The target is a DUF1659 domain-containing protein from Alphaproteobacteria.

Target sequence: MKTTIGAFDAATKQVKVIFTEGEIRHERPVNAVMKDGNYDKIATKERVAEVARGVAVKISVGAISTPPVLELPTEAE

Starting binder sequence: QNELNLLKKEIVDVIEKDVLGPKRKEELESFKSFLSRQKDSPESLIKIIKVLTAFLNELPPKEPKKKMKIMKLIMKVIKLIKKMN

Structure prediction before any mutation:
Amino acid sequence: MKTTIGAFDAATKQVKVIFTEGEIRHERPVNAVMKDGNYDKIATKERVAEVARGVAVKISVGAISTPPVLELPTEAE
Amino acid sequence: QNELNLLKKEIVDVIEKDVLGPKRKEELESFKSFLSRQKDSPESLIKIIKVLTAFLNELPPKEPKKKMKIMKLIMKVIKLIKKMN
């Protein structure tokens, strides 16, 4: 499973994380680790790794799935 | 089956309120779909425990009351498994 950590968002104190396993792409926010009011990138990466283990379990049992991607209709009826 | 259905409703309520919140609705719907597919069997109940444990480990250390709620749910699922033996 591949994990991609996005940029830190100072307003929410979160990072956007993308988990990819085969055809499944799961995107969610993860609370960043703050140290003395500053974003701690190393500790946040460790936190994301803990979340990733849970995501892998959820994918393996079918608790996380990517619904079929439906393109928006190009016509209004 | 009735006992499992009641427990599933309790699980959804706790996970929605204490773990996912209003910002993670897609995950809540996926979790509800997962639960609806689980049968009253040891194999299905073990899968539920695995997912609840993943939610438990997702919570920050500063949330002991929320962690306790999830641990109580896990214990209820284990009790159902024991009734099957």
């Amino acid at each position: 499973m591949k994990t991609t950590i996005g940029a830190f968002d100072a307003a929410t104190k979160q990072v956007k994380v993308i988990f990819t396993e085969g055809e499944i792409r799961h995107e969610r926010p993860v609370n960043a680790v703050m140290k003395d009011g500053n974003y701690d990138k190393i500790a946040t990466k460790e936190r994301v790794a803990e979340v990733a283990r849970g995501v892998a379990v959820k994918i393996s049992v079918g608790a996380i799935s990517t619904p079929p991607v439906l393109e928006l209709p190009t016509e209004a009826e | 089956q009735n006992e499992l259905n009641l427990l599933k409703k309790e699980i959804v309520d706790v996970i929605e309120k204490d773990v996912l919140g209003p910002k993670r609705k897609e995950e809540l719907e996926s979790f509800k779909s997962f639960l609806s597919r689980q049968k009253d069997s040891p194999e299905s109940l073990i899968k539920i425990i695995k997912v609840l444990t993943a939610f438990l480990n997702e919570l920050p250390p500063k949330e002991p009351k929320k962690k306790m709620k999830i641990m109580k749910l896990i214990m209820k699922v284990i009790k159902l498994i024991k009734k099957m033996n």

All structures here are predictions, and every binding outcome is computed from them rather than measured.

The first round makes the mutation E58M in helix 3 of the binder. The original Glu58 forms salt bridges with the target's Arg28 and Lys58, and its backbone hydrogen-bonds to the target's Arg47. The change is predicted to be very harmful, so the starting design remains the reference. With methionine, no reliable binding arrangement emerges. A neutral side chain cannot pair with the two positive charges, which probably removes an anchor.

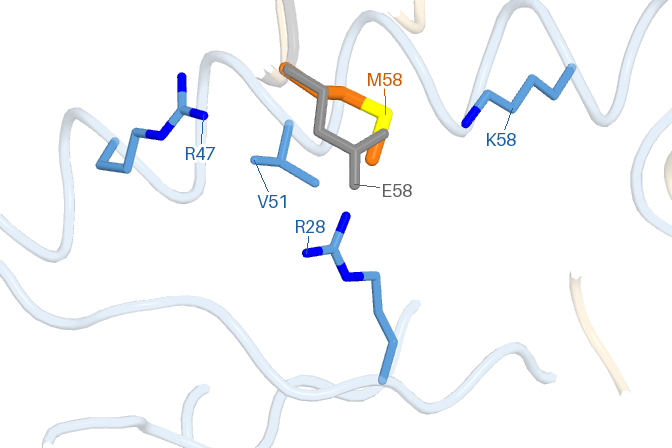
E58M laid onto the earlier pose near target Arg28, Arg47, Val51 and Lys58, with the old side chain gray, the new one orange and target residues blue. Only one of the repeated predictions is pictured each time, with dashes for its possible hydrogen bonds; only those that persist from model to model count as bonds in the text.

Next comes P60E, at a binder loop proline that only grazes the target's Arg47. The variant is a better predicted binder and becomes the reference. Glu60 rests against the target's Asn31 and hydrogen-bonds to it. The likely benefit is a polar partner for that strand residue, something proline's ring cannot supply.

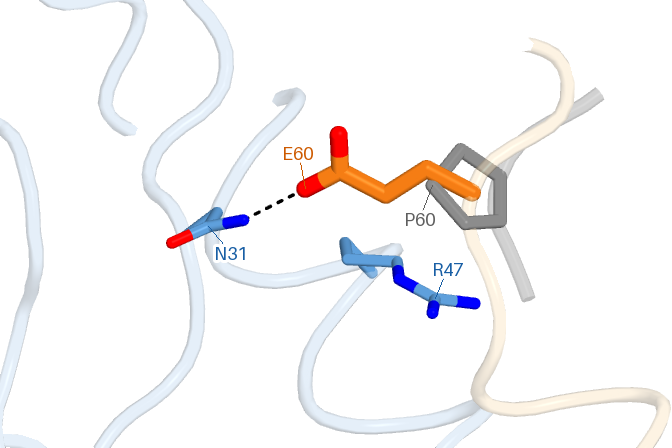
P60E with target Asn31 and Arg47.

Round three pairs E27T with S30I in binder helix 2. Glu27 lies against the target's His26 and forms a salt bridge with its Lys58, while Ser30 hydrogen-bonds to the target's Ser65 and the backbone of Ala63 and Ser65. The pair is far inferior by the score and is dropped. The model cannot place this binder with confidence. Losing the charge, the serine hydroxyl or both could be responsible.

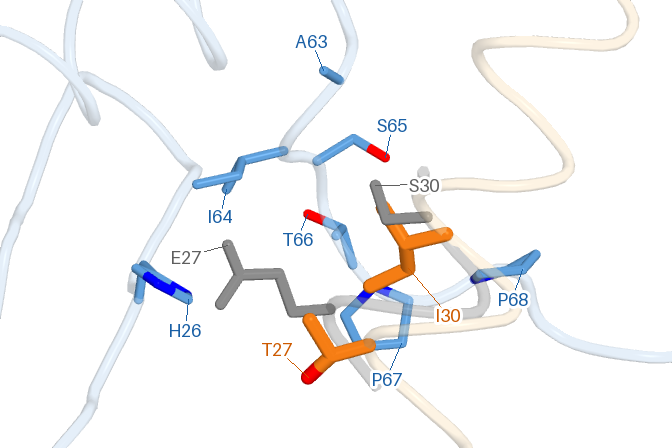
E27T and S30I laid onto the earlier pose, near target His26, Ala63, Ile64 and Ser65.

P61K replaces a binder loop proline that has no steady contact with the target. A weaker binder is expected, and the proline stays. Lys61 finds no partner either, but contacts shift elsewhere. Binder Glu27 and Val51 gain packing, while Glu27 loses its salt bridge, Ser30 a hydrogen bond and Phe34 its contact with target Gly62. Perhaps this proline's stiffness helps position the binding surface.

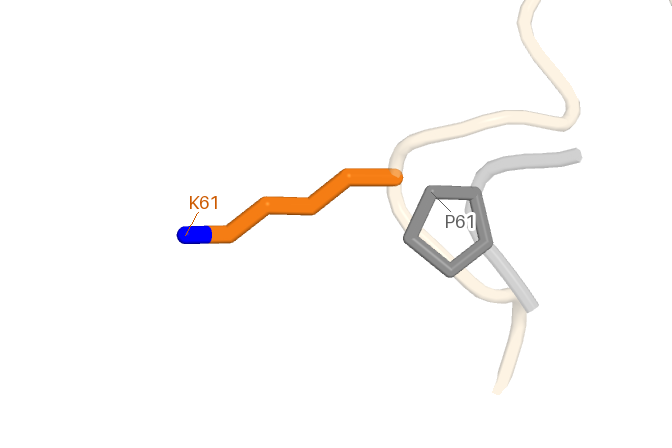
P61K, with no target residue close enough to draw.

Round five combines R37S and E58T. Binder Arg37, in helix 2, hydrogen-bonds to the backbone of target Gly62, and Glu58 bridges target Arg28 and Lys58. The result is a much poorer predicted binder and is set aside. No dependable complex is modelled. Threonine lacks glutamate's charge, and serine probably cannot reach as arginine does, though the two effects cannot be separated.

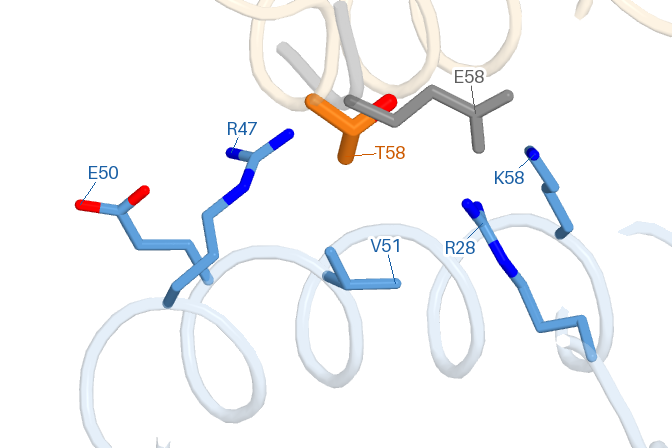
E58T laid onto the earlier pose, near target Arg28, Arg47 and Lys58.

F34M and E58A follow. In binder helix 2, Phe34 sits against the target's Val61, Gly62 and Ala63, while Glu58 holds its two salt bridges. Together the mutations are predicted to do great harm, and neither is kept. The binder's placement becomes uncertain. Since removing the Glu58 charge may be enough to cause this, the round says little about methionine at 34.

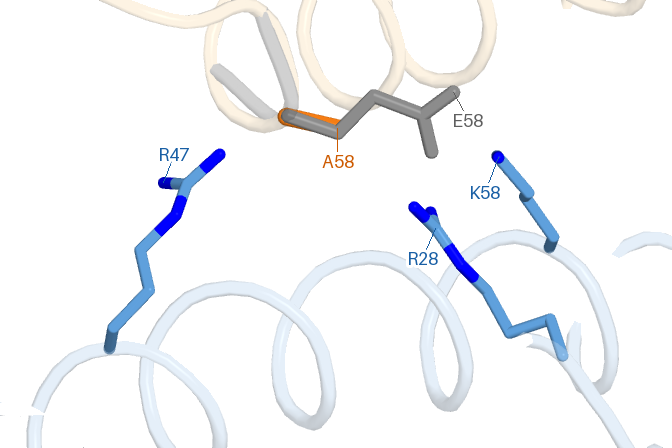
E58A laid onto the earlier pose, near target Arg28, Arg47 and Lys58.

Round seven makes E26S and E58S, changing a helix 2 glutamate that touches the target's Pro67 and the glutamate paired with target Arg28 and Lys58. By the score this variant falls far below the reference, which stands. It has no convincing docked position. Serine can hydrogen-bond, but it is short and neutral, so it probably cannot replace Glu58. The part E26S plays is unknown.

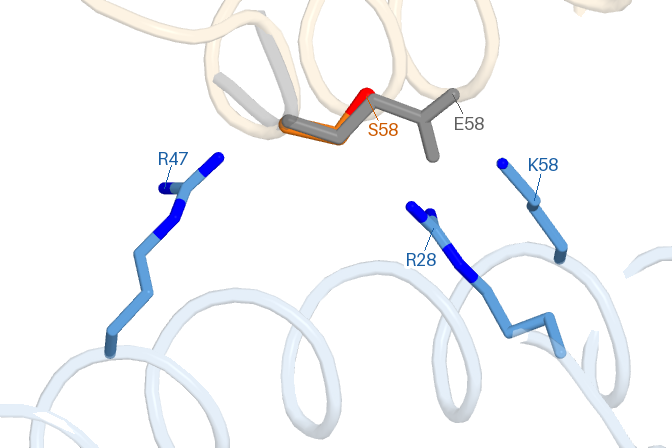
E58S laid onto the earlier pose, near target Arg28, Arg47 and Lys58.

E27Y and S30F put aromatic rings on binder helix 2, where Glu27 meets target His26 and Lys58, and Ser30 hydrogen-bonds to target Ala63 and Ser65. The design is expected to be a far weaker binder and is discarded. The prediction settles on no trustworthy arrangement. Crowding is possible, but the smaller substitutions in round three fared badly too, so lost polar interactions offer the simpler explanation.

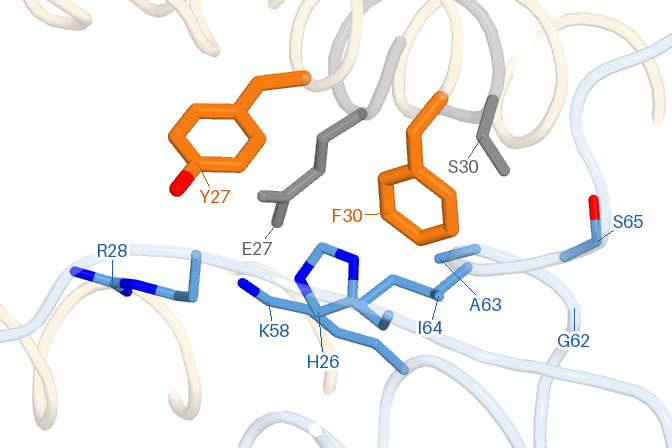
S30F and E27Y laid onto the earlier pose, near target His26, Arg28, Lys58, Ala63 and Ser65.

Round nine joins R24A to E58L. Arg24, in a binder loop, leans on the target's Arg28 and brings a like charge close to both Arg28 and Lys58, the two partners of binder Glu58. The combination is predicted to be severely harmful and is not adopted. Its binding geometry is unresolved. Removing Arg24 might ease repulsion, but any such benefit is apparently outweighed by losing the glutamate.

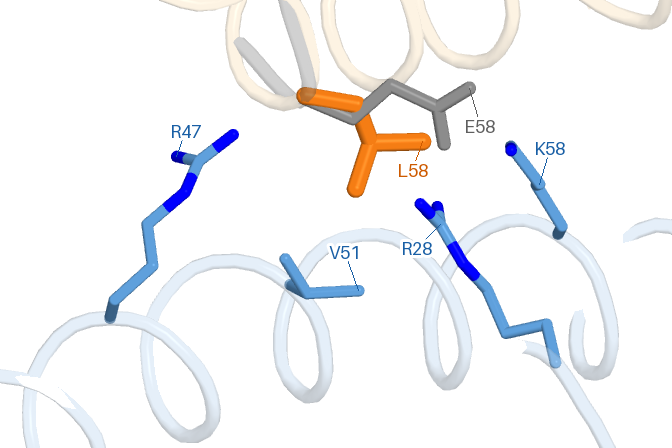
E58L laid onto the earlier pose, near target Arg28, Arg47, Val51 and Lys58.

P64K in binder helix 4 comes with N85Q at the C-terminus. Neither original residue has a lasting target contact. This design is superior by the score and takes over as the reference. The new side chains also stay clear of the target, although binder Glu58 now packs against target Arg28. Lysine may suit the helix better than proline, but the contacts do not clearly explain the gain, and neither mutation is tested alone.

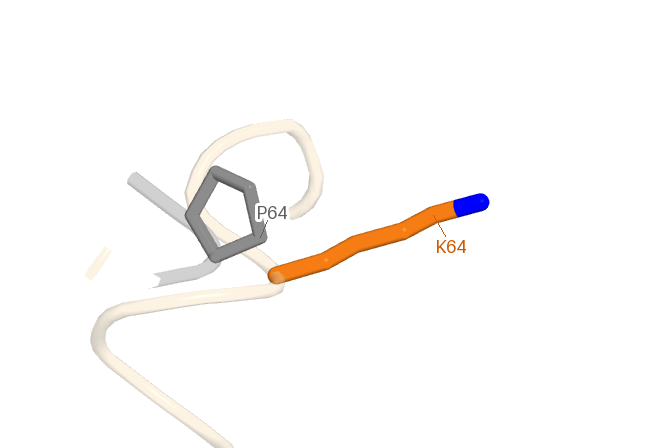
P64K, with no target residue within drawing range.

Round eleven introduces Q1N and K50M. The binder's N-terminal Gln1 has no steady partner, and Lys50 in helix 3 just brushes the target's Val57. The pair is predicted to be helpful, and both mutations carry forward. Asn1 makes no regular contact, while Met50 packs against Val57, as binder Ala54 now does. Binder Glu27 adds a salt bridge to target Arg28, although Ser30, Lys47 and Glu58 each lose an interaction. A nonpolar side chain beside valine is a plausible reason for the gain, but Q1N may contribute.

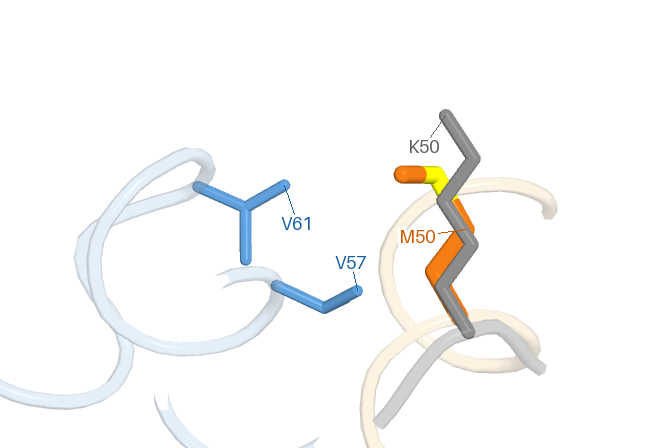
K50M with target Val57 and Val61.

E27Q alters the binder glutamate that now bridges target Arg28 and Lys58 while resting on His26. The variant is a far poorer predicted binder, so the reference is unchanged. Gln27 keeps the His26 contact but neither salt bridge, and several other contacts rearrange. Because glutamine is nearly the same size as glutamate, the missing negative charge is the likely cause.

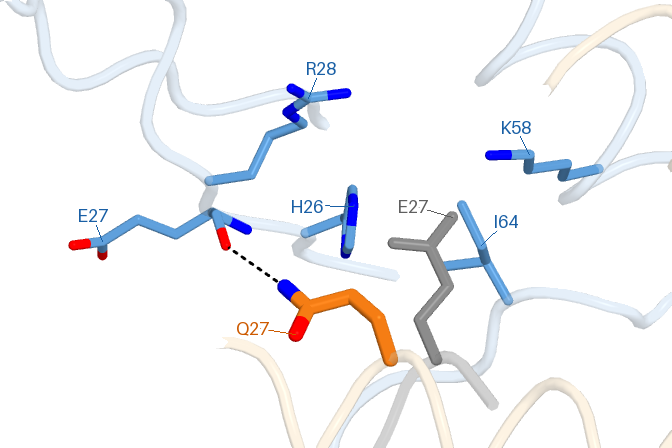
E27Q with target His26, Glu27, Arg28, Lys58 and Ile64.

Round thirteen applies E27D and S33N to binder helix 2. Glu27 engages target His26, Arg28 and Lys58, whereas Ser33 has no consistent contact. The pair is predicted to be harmless, scoring about level with the reference, which is retained. Asp27 scarcely reaches His26 and forms neither salt bridge, and Asn33 finds no partner. Set beside E27Q, this suggests that a nearby negative charge matters more than exact pairing, though S33N could be masking a cost.

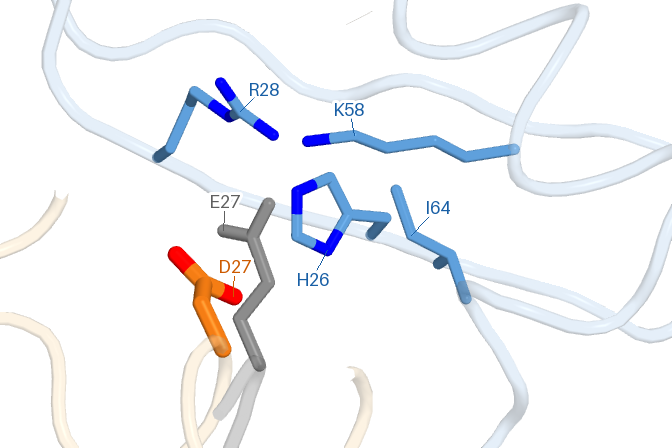
E27D with target His26, Arg28, Lys58 and Ile64.

R37L and E58Y come next. Binder Arg37 bonds to the backbone of target Gly62, and Glu58, besides its polar interactions, now packs against target Val51, Gly54 and Lys58. Much weaker binding is expected, and both mutations are left behind. The model gives no credible complex. Leucine cannot make arginine's hydrogen bond, and tyrosine is uncharged like every earlier replacement at 58, so either could contribute.

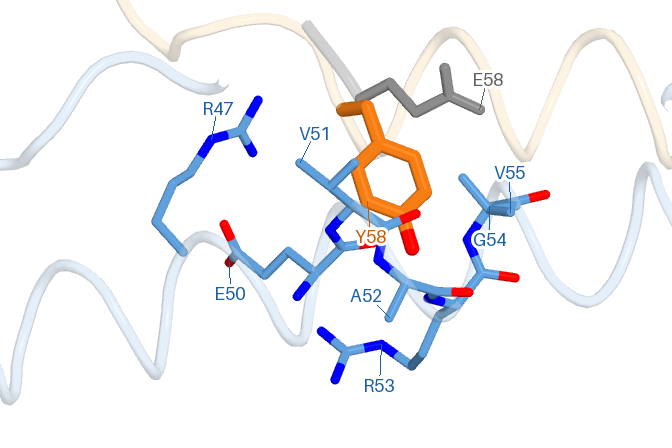
E58Y laid onto the earlier pose, near target Arg47, Val51, Gly54 and Val55.

Round fifteen couples E27D with V51I. Binder Glu27 contacts target His26, Arg28 and Lys58, and binder Val51, in helix 3, nestles against target Lys58 and Ala63. The variant is markedly inferior by the score and is not kept. Asp27 again only skims His26, while Ile51 adds a contact with target Val61. Binder Phe34 loses target Gly62, and Glu60 trades packing on target Asn31 for a salt bridge with Arg47. Since E27D was tolerated alongside S33N, suspicion falls on isoleucine, whose extra bulk may disturb a snug fit.

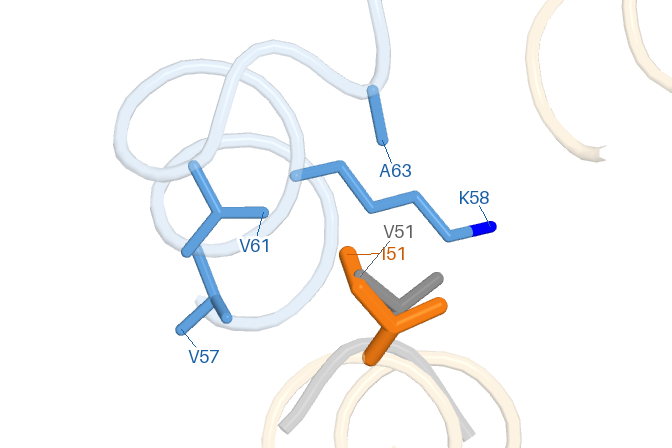
V51I with target Val57, Lys58, Val61 and Ala63.

P22G changes a binder loop proline with no stable target contact. It is predicted to be helpful and gives a new reference. Gly22 makes no steady contact either. Binder Glu27 gains packing on target Ile64, while Asn57 and Leu59 lose backbone hydrogen bonds to target Arg47 and Glu58 loses packing on target Lys58. A more flexible loop may let helix 2 settle differently, though the contacts alone do not account for the gain.

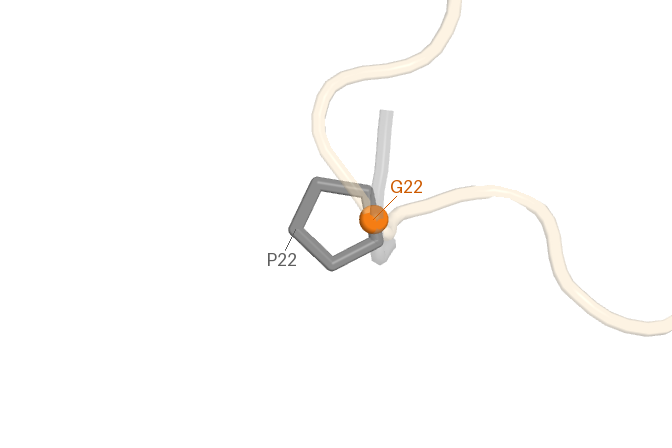
P22G, with no target residue near enough to show.

This design is the best of the run. It carries Q1N, P22G, K50M, P60E, P64K and N85Q, has a confidently modelled interface, and is expected to be a much stronger binder than the starting design.

Final binder sequence: NNELNLLKKEIVDVIEKDVLGGKRKEELESFKSFLSRQKDSPESLIKIIMVLTAFLNELEPKEKKKKMKIMKLIMKVIKLIKKMQ

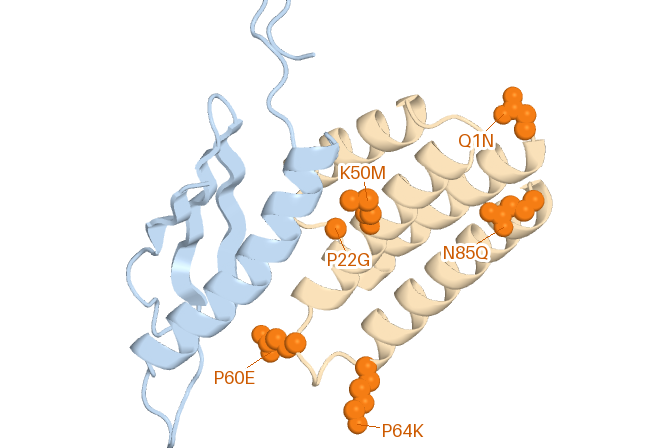
The final complex, with the target pale blue, the binder pale orange and side chains that differ from the start as orange spheres.

Above all, the predictions favor negative charge facing the target's Arg28 and Lys58. Binder position 58 calls for glutamate, as every neutral replacement tried loses a reliable binding arrangement, although only methionine is tested alone. Position 27 also prefers an acid, with aspartate tolerated in one pairing.

Around those charges, the modelled interface uses nonpolar binder side chains. Phe34 covers target Val61, Gly62 and Ala63, Met50 meets Val57 and Val61, and the compact Val51 and Ala54 join Phe55 around target Lys58. Hydrogen bonds complete it, from binder Ser30 and Arg37 to the backbone of the target's loop and from Glu60 to target Asn31, though only the mutation at 60 is tested alone.

The predictions argue against neutralizing binder positions 27 or 58 and, less firmly, against enlarging Val51 or making 30 hydrophobic. Prolines away from the interface need individual judgment, since the scores favor glycine at 22 but proline over lysine at 61.